# Fitting a helical minibinder to a YdhG-like protein

A protein surface that mixes small hydrophobic side chains with polar groups poses a double problem. A binder must fit closely enough to exclude water from the former while leaving the latter with hydrogen-bond partners. Here the surface belongs to a YdhG-like domain-containing protein from Burkholderiales, and the binder has 65 residues and two helices.

Target sequence: MRRPLQSPALINAFYDSLRPEQRDTAQAMHKAIVSAAPLLRPEVKWGNLCFMNDGDNVMAIVLYKMHAHLQIFNGVQLVSEFPELDGAGKGMRHIKIRYRQPVNDQLVRELTLACLQAWGRSSPRWG

Starting binder: SIRARIREIIDAIREVDRILAQDDERMKREDADLVELGDQRRATRRLRRFLMRYLRGRLRELAAQ

Folding the sequences together gives this model.
Amino acid sequence: MRRPLQSPALINAFYDSLRPEQRDTAQAMHKAIVSAAPLLRPEVKWGNLCFMNDGDNVMAIVLYKMHAHLQIFNGVQLVSEFPELDGAGKGMRHIKIRYRQPVNDQLVRELTLACLQAWGRSSPRWG
Amino acid sequence: SIRARIREIIDAIREVDRILAQDDERMKREDADLVELGDQRRATRRLRRFLMRYLRGRLRELAAQ
């Protein structure tokens, strides 16, 4: 099922609403995610920037006062490969990124690809 | 075009208003986490203010044509 596209103005407002250090961190993560997975669609949900694969939440950028999380909704599947992942929930894991420090864009790209490869192994459709 | 941008902004404002209406219902219906819902509501209202500023700016640009 194809979902209605979210208005681009909402993402612009999301970024304009951030403090500069938050914006820098979110933009760096956003760029790395899109460079690794150009088919993921960004949407503003619950005040966060989520990245969608055909209606499924794959990743989210969540801005807190002093740091950000990159959340990975099925991150538990990746913990053996990525010791940086934290969290104790049933499936979601995250990495913590402090503002005003460089984002490890290689790690973000690797996490994005690993997440999609897990999804892609079950091939959504060939017709 | 300026008119396409105005349409995008209006669509975004409508989406924000739907979210705010849903949050009002959620706060009334259950034992909600009022701190988290309040934070989400404040963030959503802030986005609405930016969108209104965008709309007013684009309307001024259109009127200047």

All structures and effects come from computing and comparing predicted interfaces, not from measurement. Each mutant is built on the reference, the best design so far, and judged against it.

## E15G

In the binder's first helix, E15 hydrogen-bonds to target Q6 and lies against both Q6 and L10. With glycine here, predicted affinity declines steeply from the reference.

The mutant cannot be placed on the target with confidence. Glycine removes the side chain and tends to destabilize helices, and either effect could be responsible.

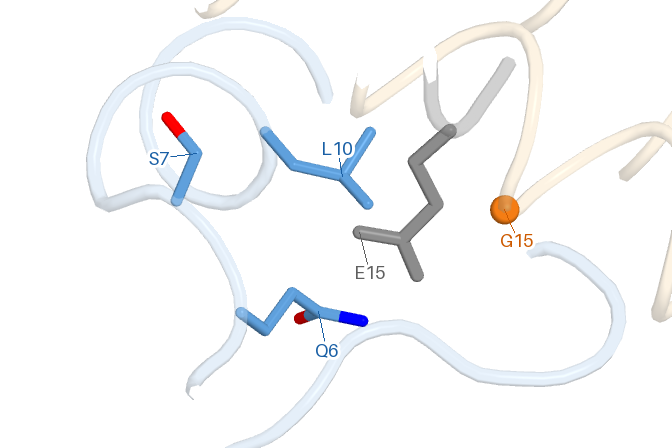
E15G beside target Q6, S7 and L10, with the old side chain gray, the new residue orange and target residues blue. Here and below, any dashes link polar atoms that lie close in one sampled model; some don't hold up in repeat predictions, and the text doesn't count them.

## D23I

D23, farther along the first helix, has no consistent contact with the target. Isoleucine in its place is predicted to stabilize binding.

I23 rests against W46 in a target loop, and binder V16 gains a contact with target L10. A hydrocarbon side chain probably suits the indole ring better than a carboxylate does. D23I enters the reference.

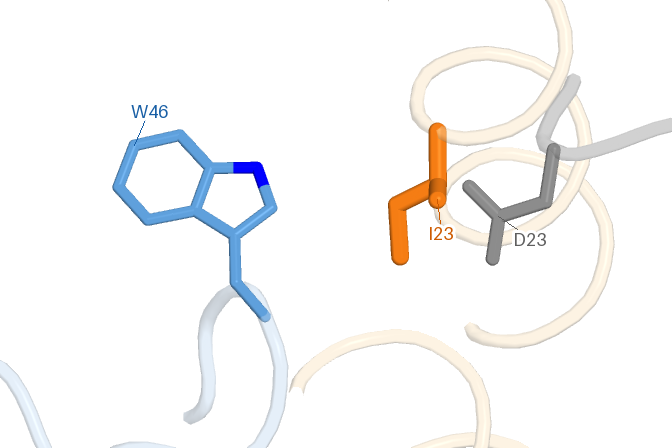
D23I with target W46.

## F50V

F50, in the binder's second helix, lies against D16 and S17 of a target helix. There is reason to expect that valine here makes binding stronger.

V50 keeps both partners and adds target A13. Binder Y54 gains packing against target N12, although binder V16 and L51 lose touch with target L10. The smaller side chain may let the helices seat more comfortably. The reference is now D23I/F50V.

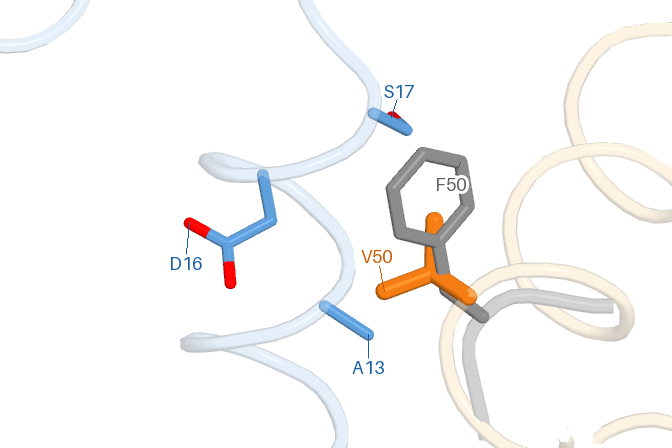
F50V with target A13, D16 and S17.

## L51F

Binder L51 covers A9 and A13 on the same target helix. Phenylalanine sends computed affinity sharply down.

F51 touches target L10 and A13 instead. Binder A12 and E15 both lose L10, and binder Y54 loses its hydrogen bond to the backbone of target N12. The ring appears too bulky to fit without disturbing its neighbors.

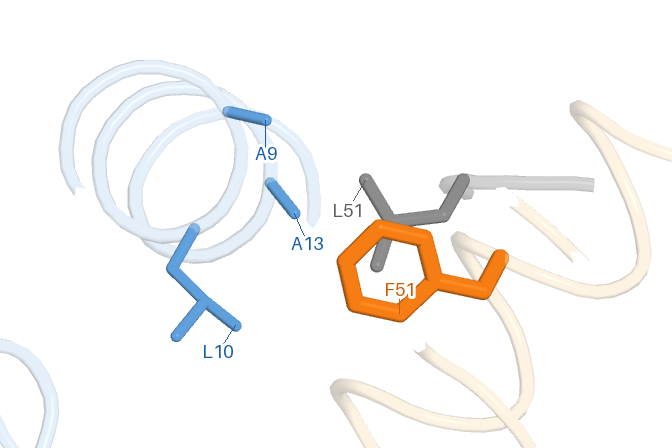
L51F with target A9, L10 and A13.

## D11V

D11, in the first helix, makes no lasting contact with the target. When it becomes valine, predicted binding holds steady, and the reference stands.

V11 only grazes target S7, presumably burying too little surface to matter.

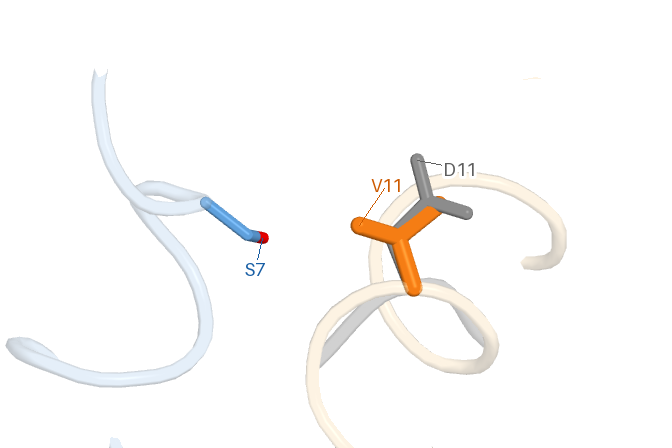
D11V with target S7.

## Y54W

In the second helix, Y54 lies against target N12 and A13 and hydrogen-bonds to their backbone and to target D16. The binder with tryptophan here is predicted to underperform the reference by a wide margin.

W54 touches all three residues but forms none of the hydrogen bonds. Aromatic packing alone apparently cannot replace a well-placed hydroxyl.

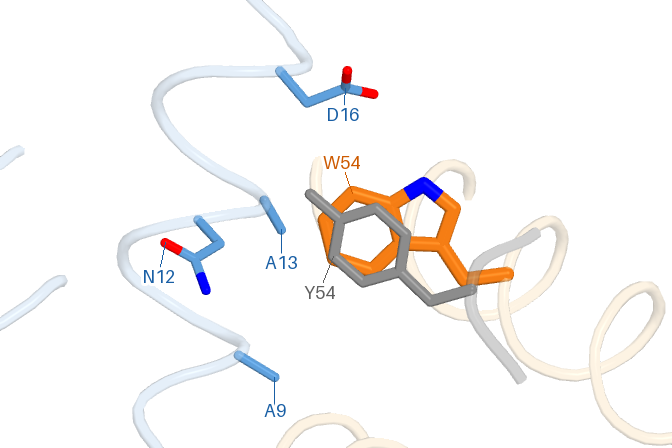
Y54W with target A9, N12, A13 and D16.

## Y54I

Isoleucine replaces the same tyrosine, the partner of target N12, A13 and D16. Modelled affinity shows a large decline from the reference.

I54 merely brushes D16, and a new contact between binder A12 and target A9 does not compensate. The side chain probably lacks both the reach and the polarity needed here.

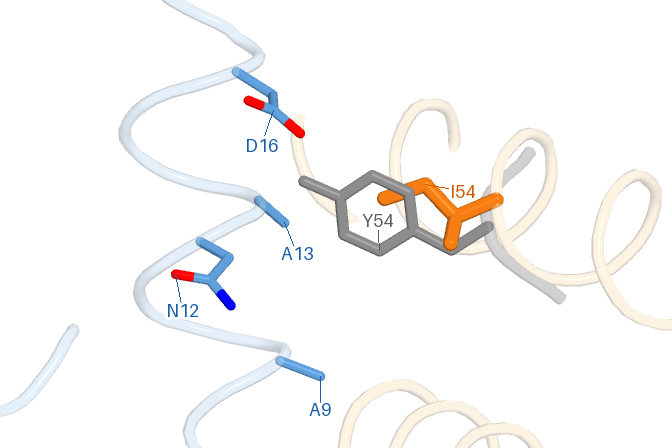
Y54I with target A9, N12, A13 and D16.

## E8W

Early in the first helix, E8 makes a backbone hydrogen bond to target S7. The computed verdict on tryptophan is neutral for binding, and E8 stays.

W8 preserves the bond and adds contact with target P8. A bond made through the backbone plausibly depends little on the side chain.

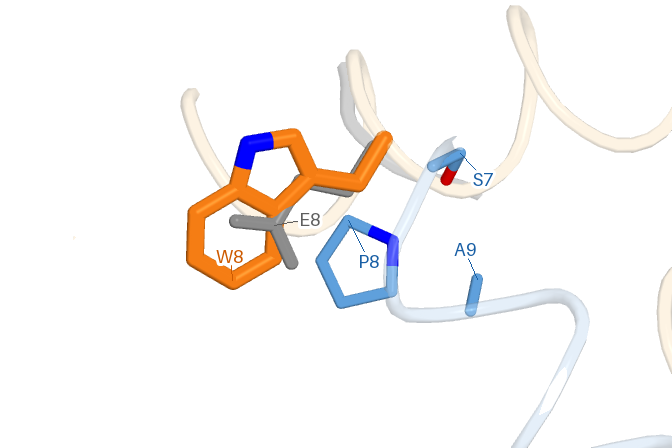
E8W with target S7, P8 and A9.

## V50H

Binder V50 sits against target A13, D16 and S17. Histidine at this position is expected to make binding much weaker.

H50 retains D16 and S17 but loses A13, while binder R46 picks up S17. Histidine and phenylalanine both miss A13 and both rank below valine, which suggests that a compact side chain fits better than a ring.

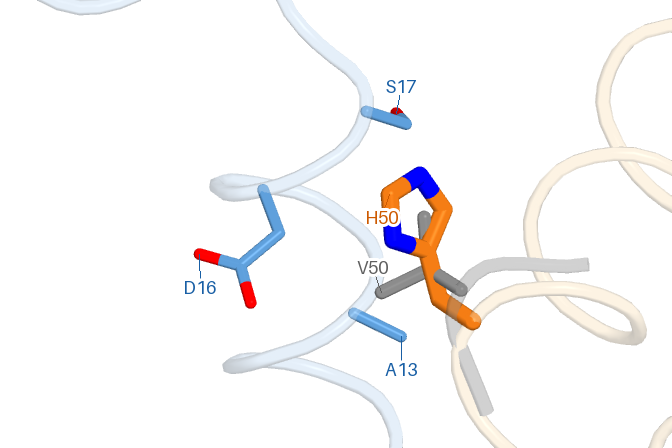
V50H with target A13, D16 and S17.

## L62Y

L62, near the end of the binder's second helix, has no regular partner on the target. Tyrosine leaves predicted affinity flat and is not retained.

Y62 finds no partner either, probably because it lies outside the interface.

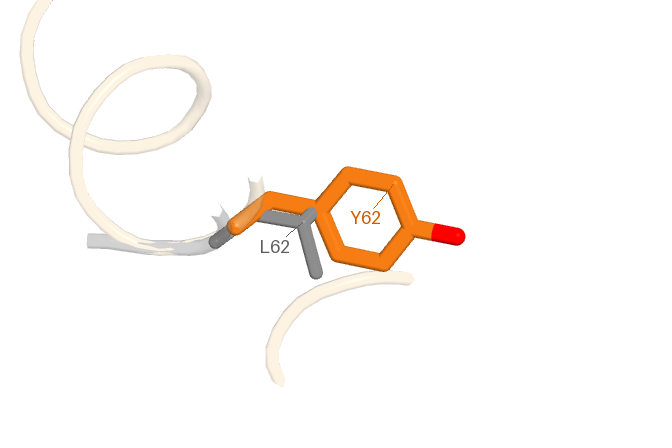
L62Y, with no target residue near enough to be drawn.

## E8H

Histidine now replaces binder E8, whose link to target S7 is a backbone hydrogen bond. Modelled binding holds steady, so the reference is unchanged.

Like tryptophan, H8 keeps the bond and touches target P8. The position seems tolerant, with little to gain from that extra contact.

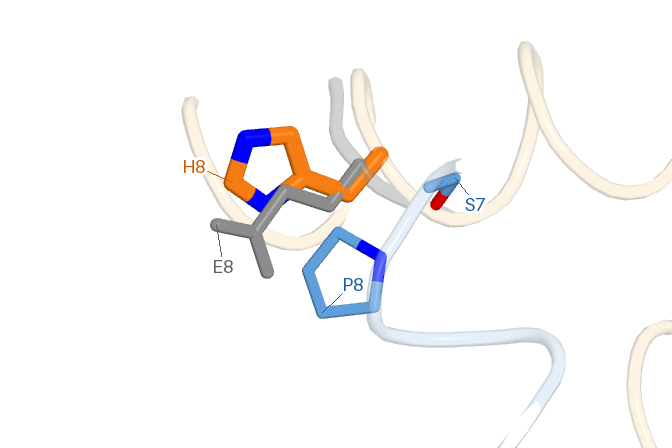
E8H with target S7 and P8.

## Y54V

Valine takes the place of binder Y54, which hydrogen-bonds to target N12, A13 and D16. This mutant falls far short of the reference in predicted binding.

V54 makes no consistent target contact. Binder A12 gains target A9, but binder V50 loses D16 and binder T44 loses its hydrogen bond to the backbone of target G47. Valine is probably too short to span the gap.

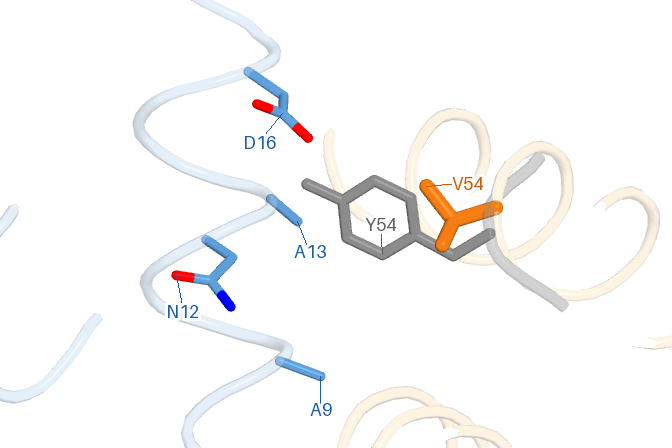
Y54V with target A9, N12, A13 and D16.

## E15Q

Glutamine is the neutral counterpart of binder E15, which hydrogen-bonds to target Q6 and touches Q6 and L10. The exchange brings a decline in predicted affinity.

Q15 keeps only the L10 contact. Losing Q6 with no gain elsewhere may account for the cost.

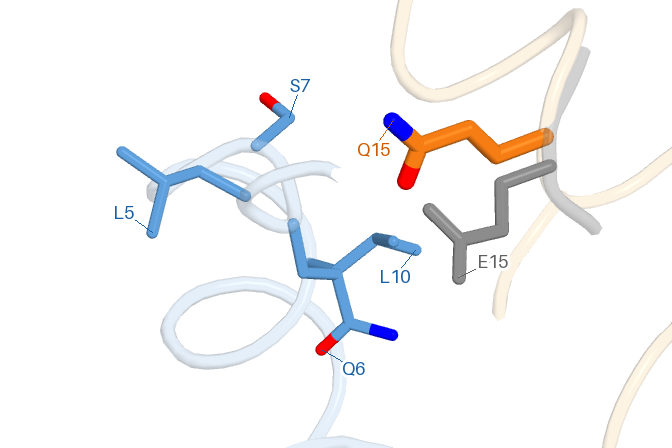
E15Q with target L5, Q6, S7 and L10.

## Y54E

This mutation puts a carboxylate where binder Y54 meets target N12, A13 and D16. It is computed to be strongly destabilizing for binding.

E54 loses the tyrosine's contacts and brings a negative charge close to D16, although binder A12 gains target A9. Repulsion may contribute, but the uncharged replacements also fare badly, so the missing hydrogen bonds are the likelier common cause.

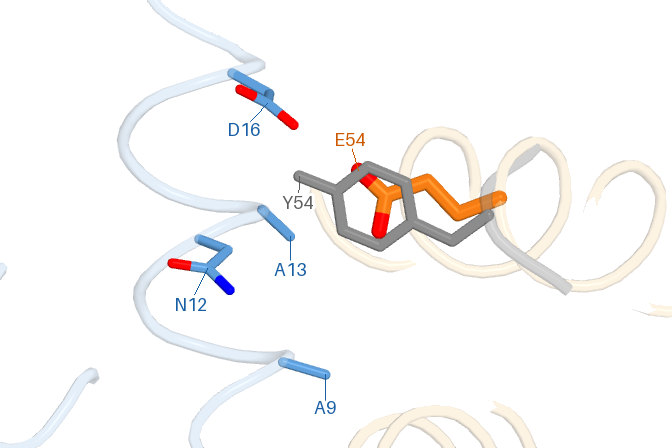
Y54E with target A9, N12, A13 and D16.

## E15K

Lysine reverses the charge of binder E15, the partner of target Q6 and L10. Binding is expected to be neither stronger nor weaker, and E15 remains in the reference.

K15 only skims those residues, but binder E8 gains hydrogen bonds to target S7 and the backbone of target A9, along with packing against A9. These gains may offset the loss, a compensation that E15Q lacks.

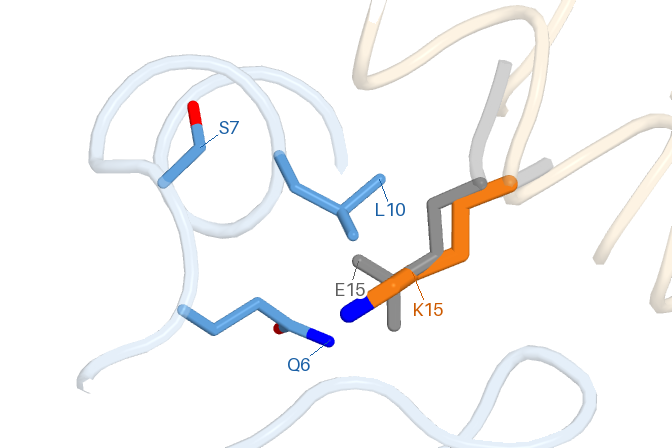
E15K with target Q6, S7 and L10.

## L47I

L47, in the second helix, rests on target A13 and F14. Its isomer isoleucine sends predicted affinity sharply up.

I47 keeps both contacts and reaches target G47 in the loop. Contact between binder I23 and target W46, first seen with D23I, also reappears. Branching nearer the backbone may seat the binder better against this loop. The reference becomes D23I/L47I/F50V.

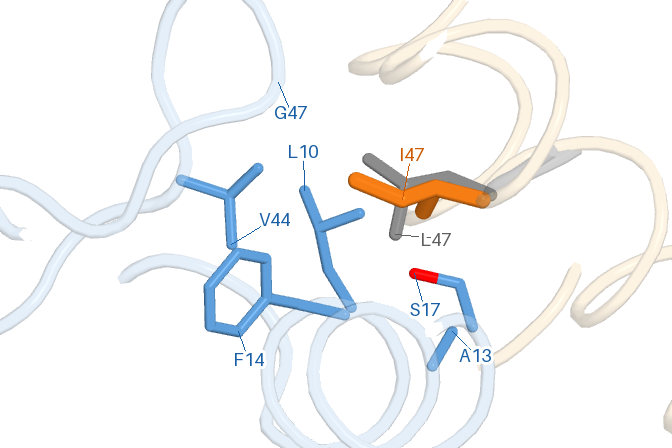
L47I with target L10, A13, F14, S17, V44 and G47.

## I19Q

In the first helix, I19 makes hydrophobic contact with target W46. When it becomes glutamine, predicted binding improves.

Q19 lies against target K45 and W46 and hydrogen-bonds to the backbone of target V44 and W46. Binder Y54 regains a bond to the backbone of target A13, while binder I47 loses target G47. The amide probably helps by satisfying backbone polar groups without giving up packing. I19Q is kept.

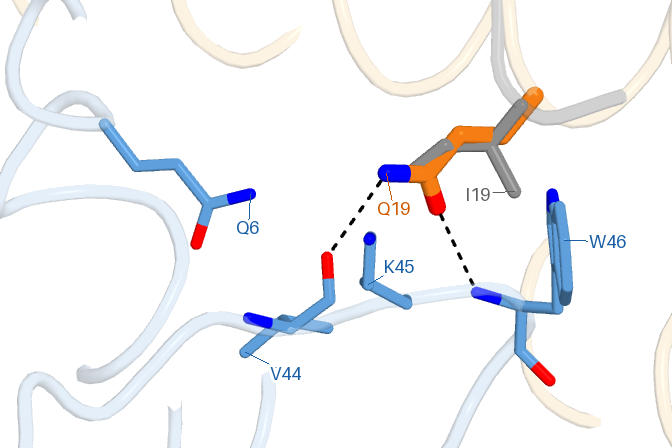
I19Q with target Q6, V44, K45 and W46.

## I19Q/D23I/L47I/F50V

The highest-ranked variant carries these four mutations. Its interface is modelled with confidence, and its predicted binding is far better than that of the starting design.

Final binder: SIRARIREIIDAIREVDRQLAQIDERMKREDADLVELGDQRRATRRIRRVLMRYLRGRLRELAAQ

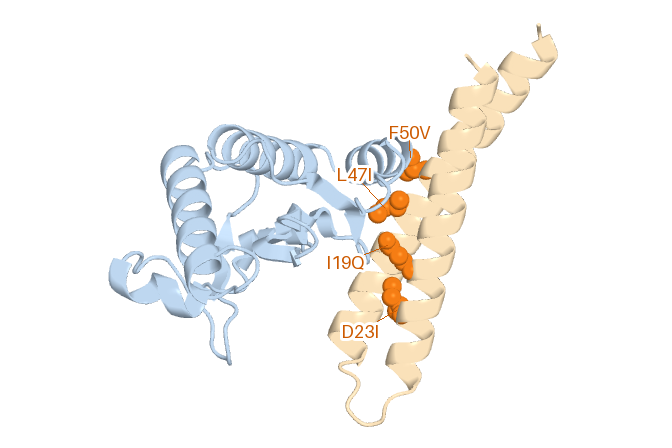
The whole final complex, with the target pale blue, the binder pale orange and the mutated side chains as orange spheres.

Against the target helix, the predictions favor aliphatic side chains of modest size: isoleucine at binder position 47, valine at 50 and leucine at 51, all converging on target A13. Rings at 50 or 51 are best avoided. Position 54 favors tyrosine, which bonds to the target backbone and D16, over every larger, smaller or acidic replacement tried.

Around target W46, the predictions favor a hydrophobic residue at binder position 23 and an amide at 19 that can reach the target backbone. Binder Q22, R26 and Q40 also meet W46, while binder A43 and T44 engage target G47.

Binder positions 8, 11 and 62 show little response to the mutations tried. At position 15, beside target Q6 and L10, the predictions accept glutamate or lysine and disfavor glutamine and especially glycine.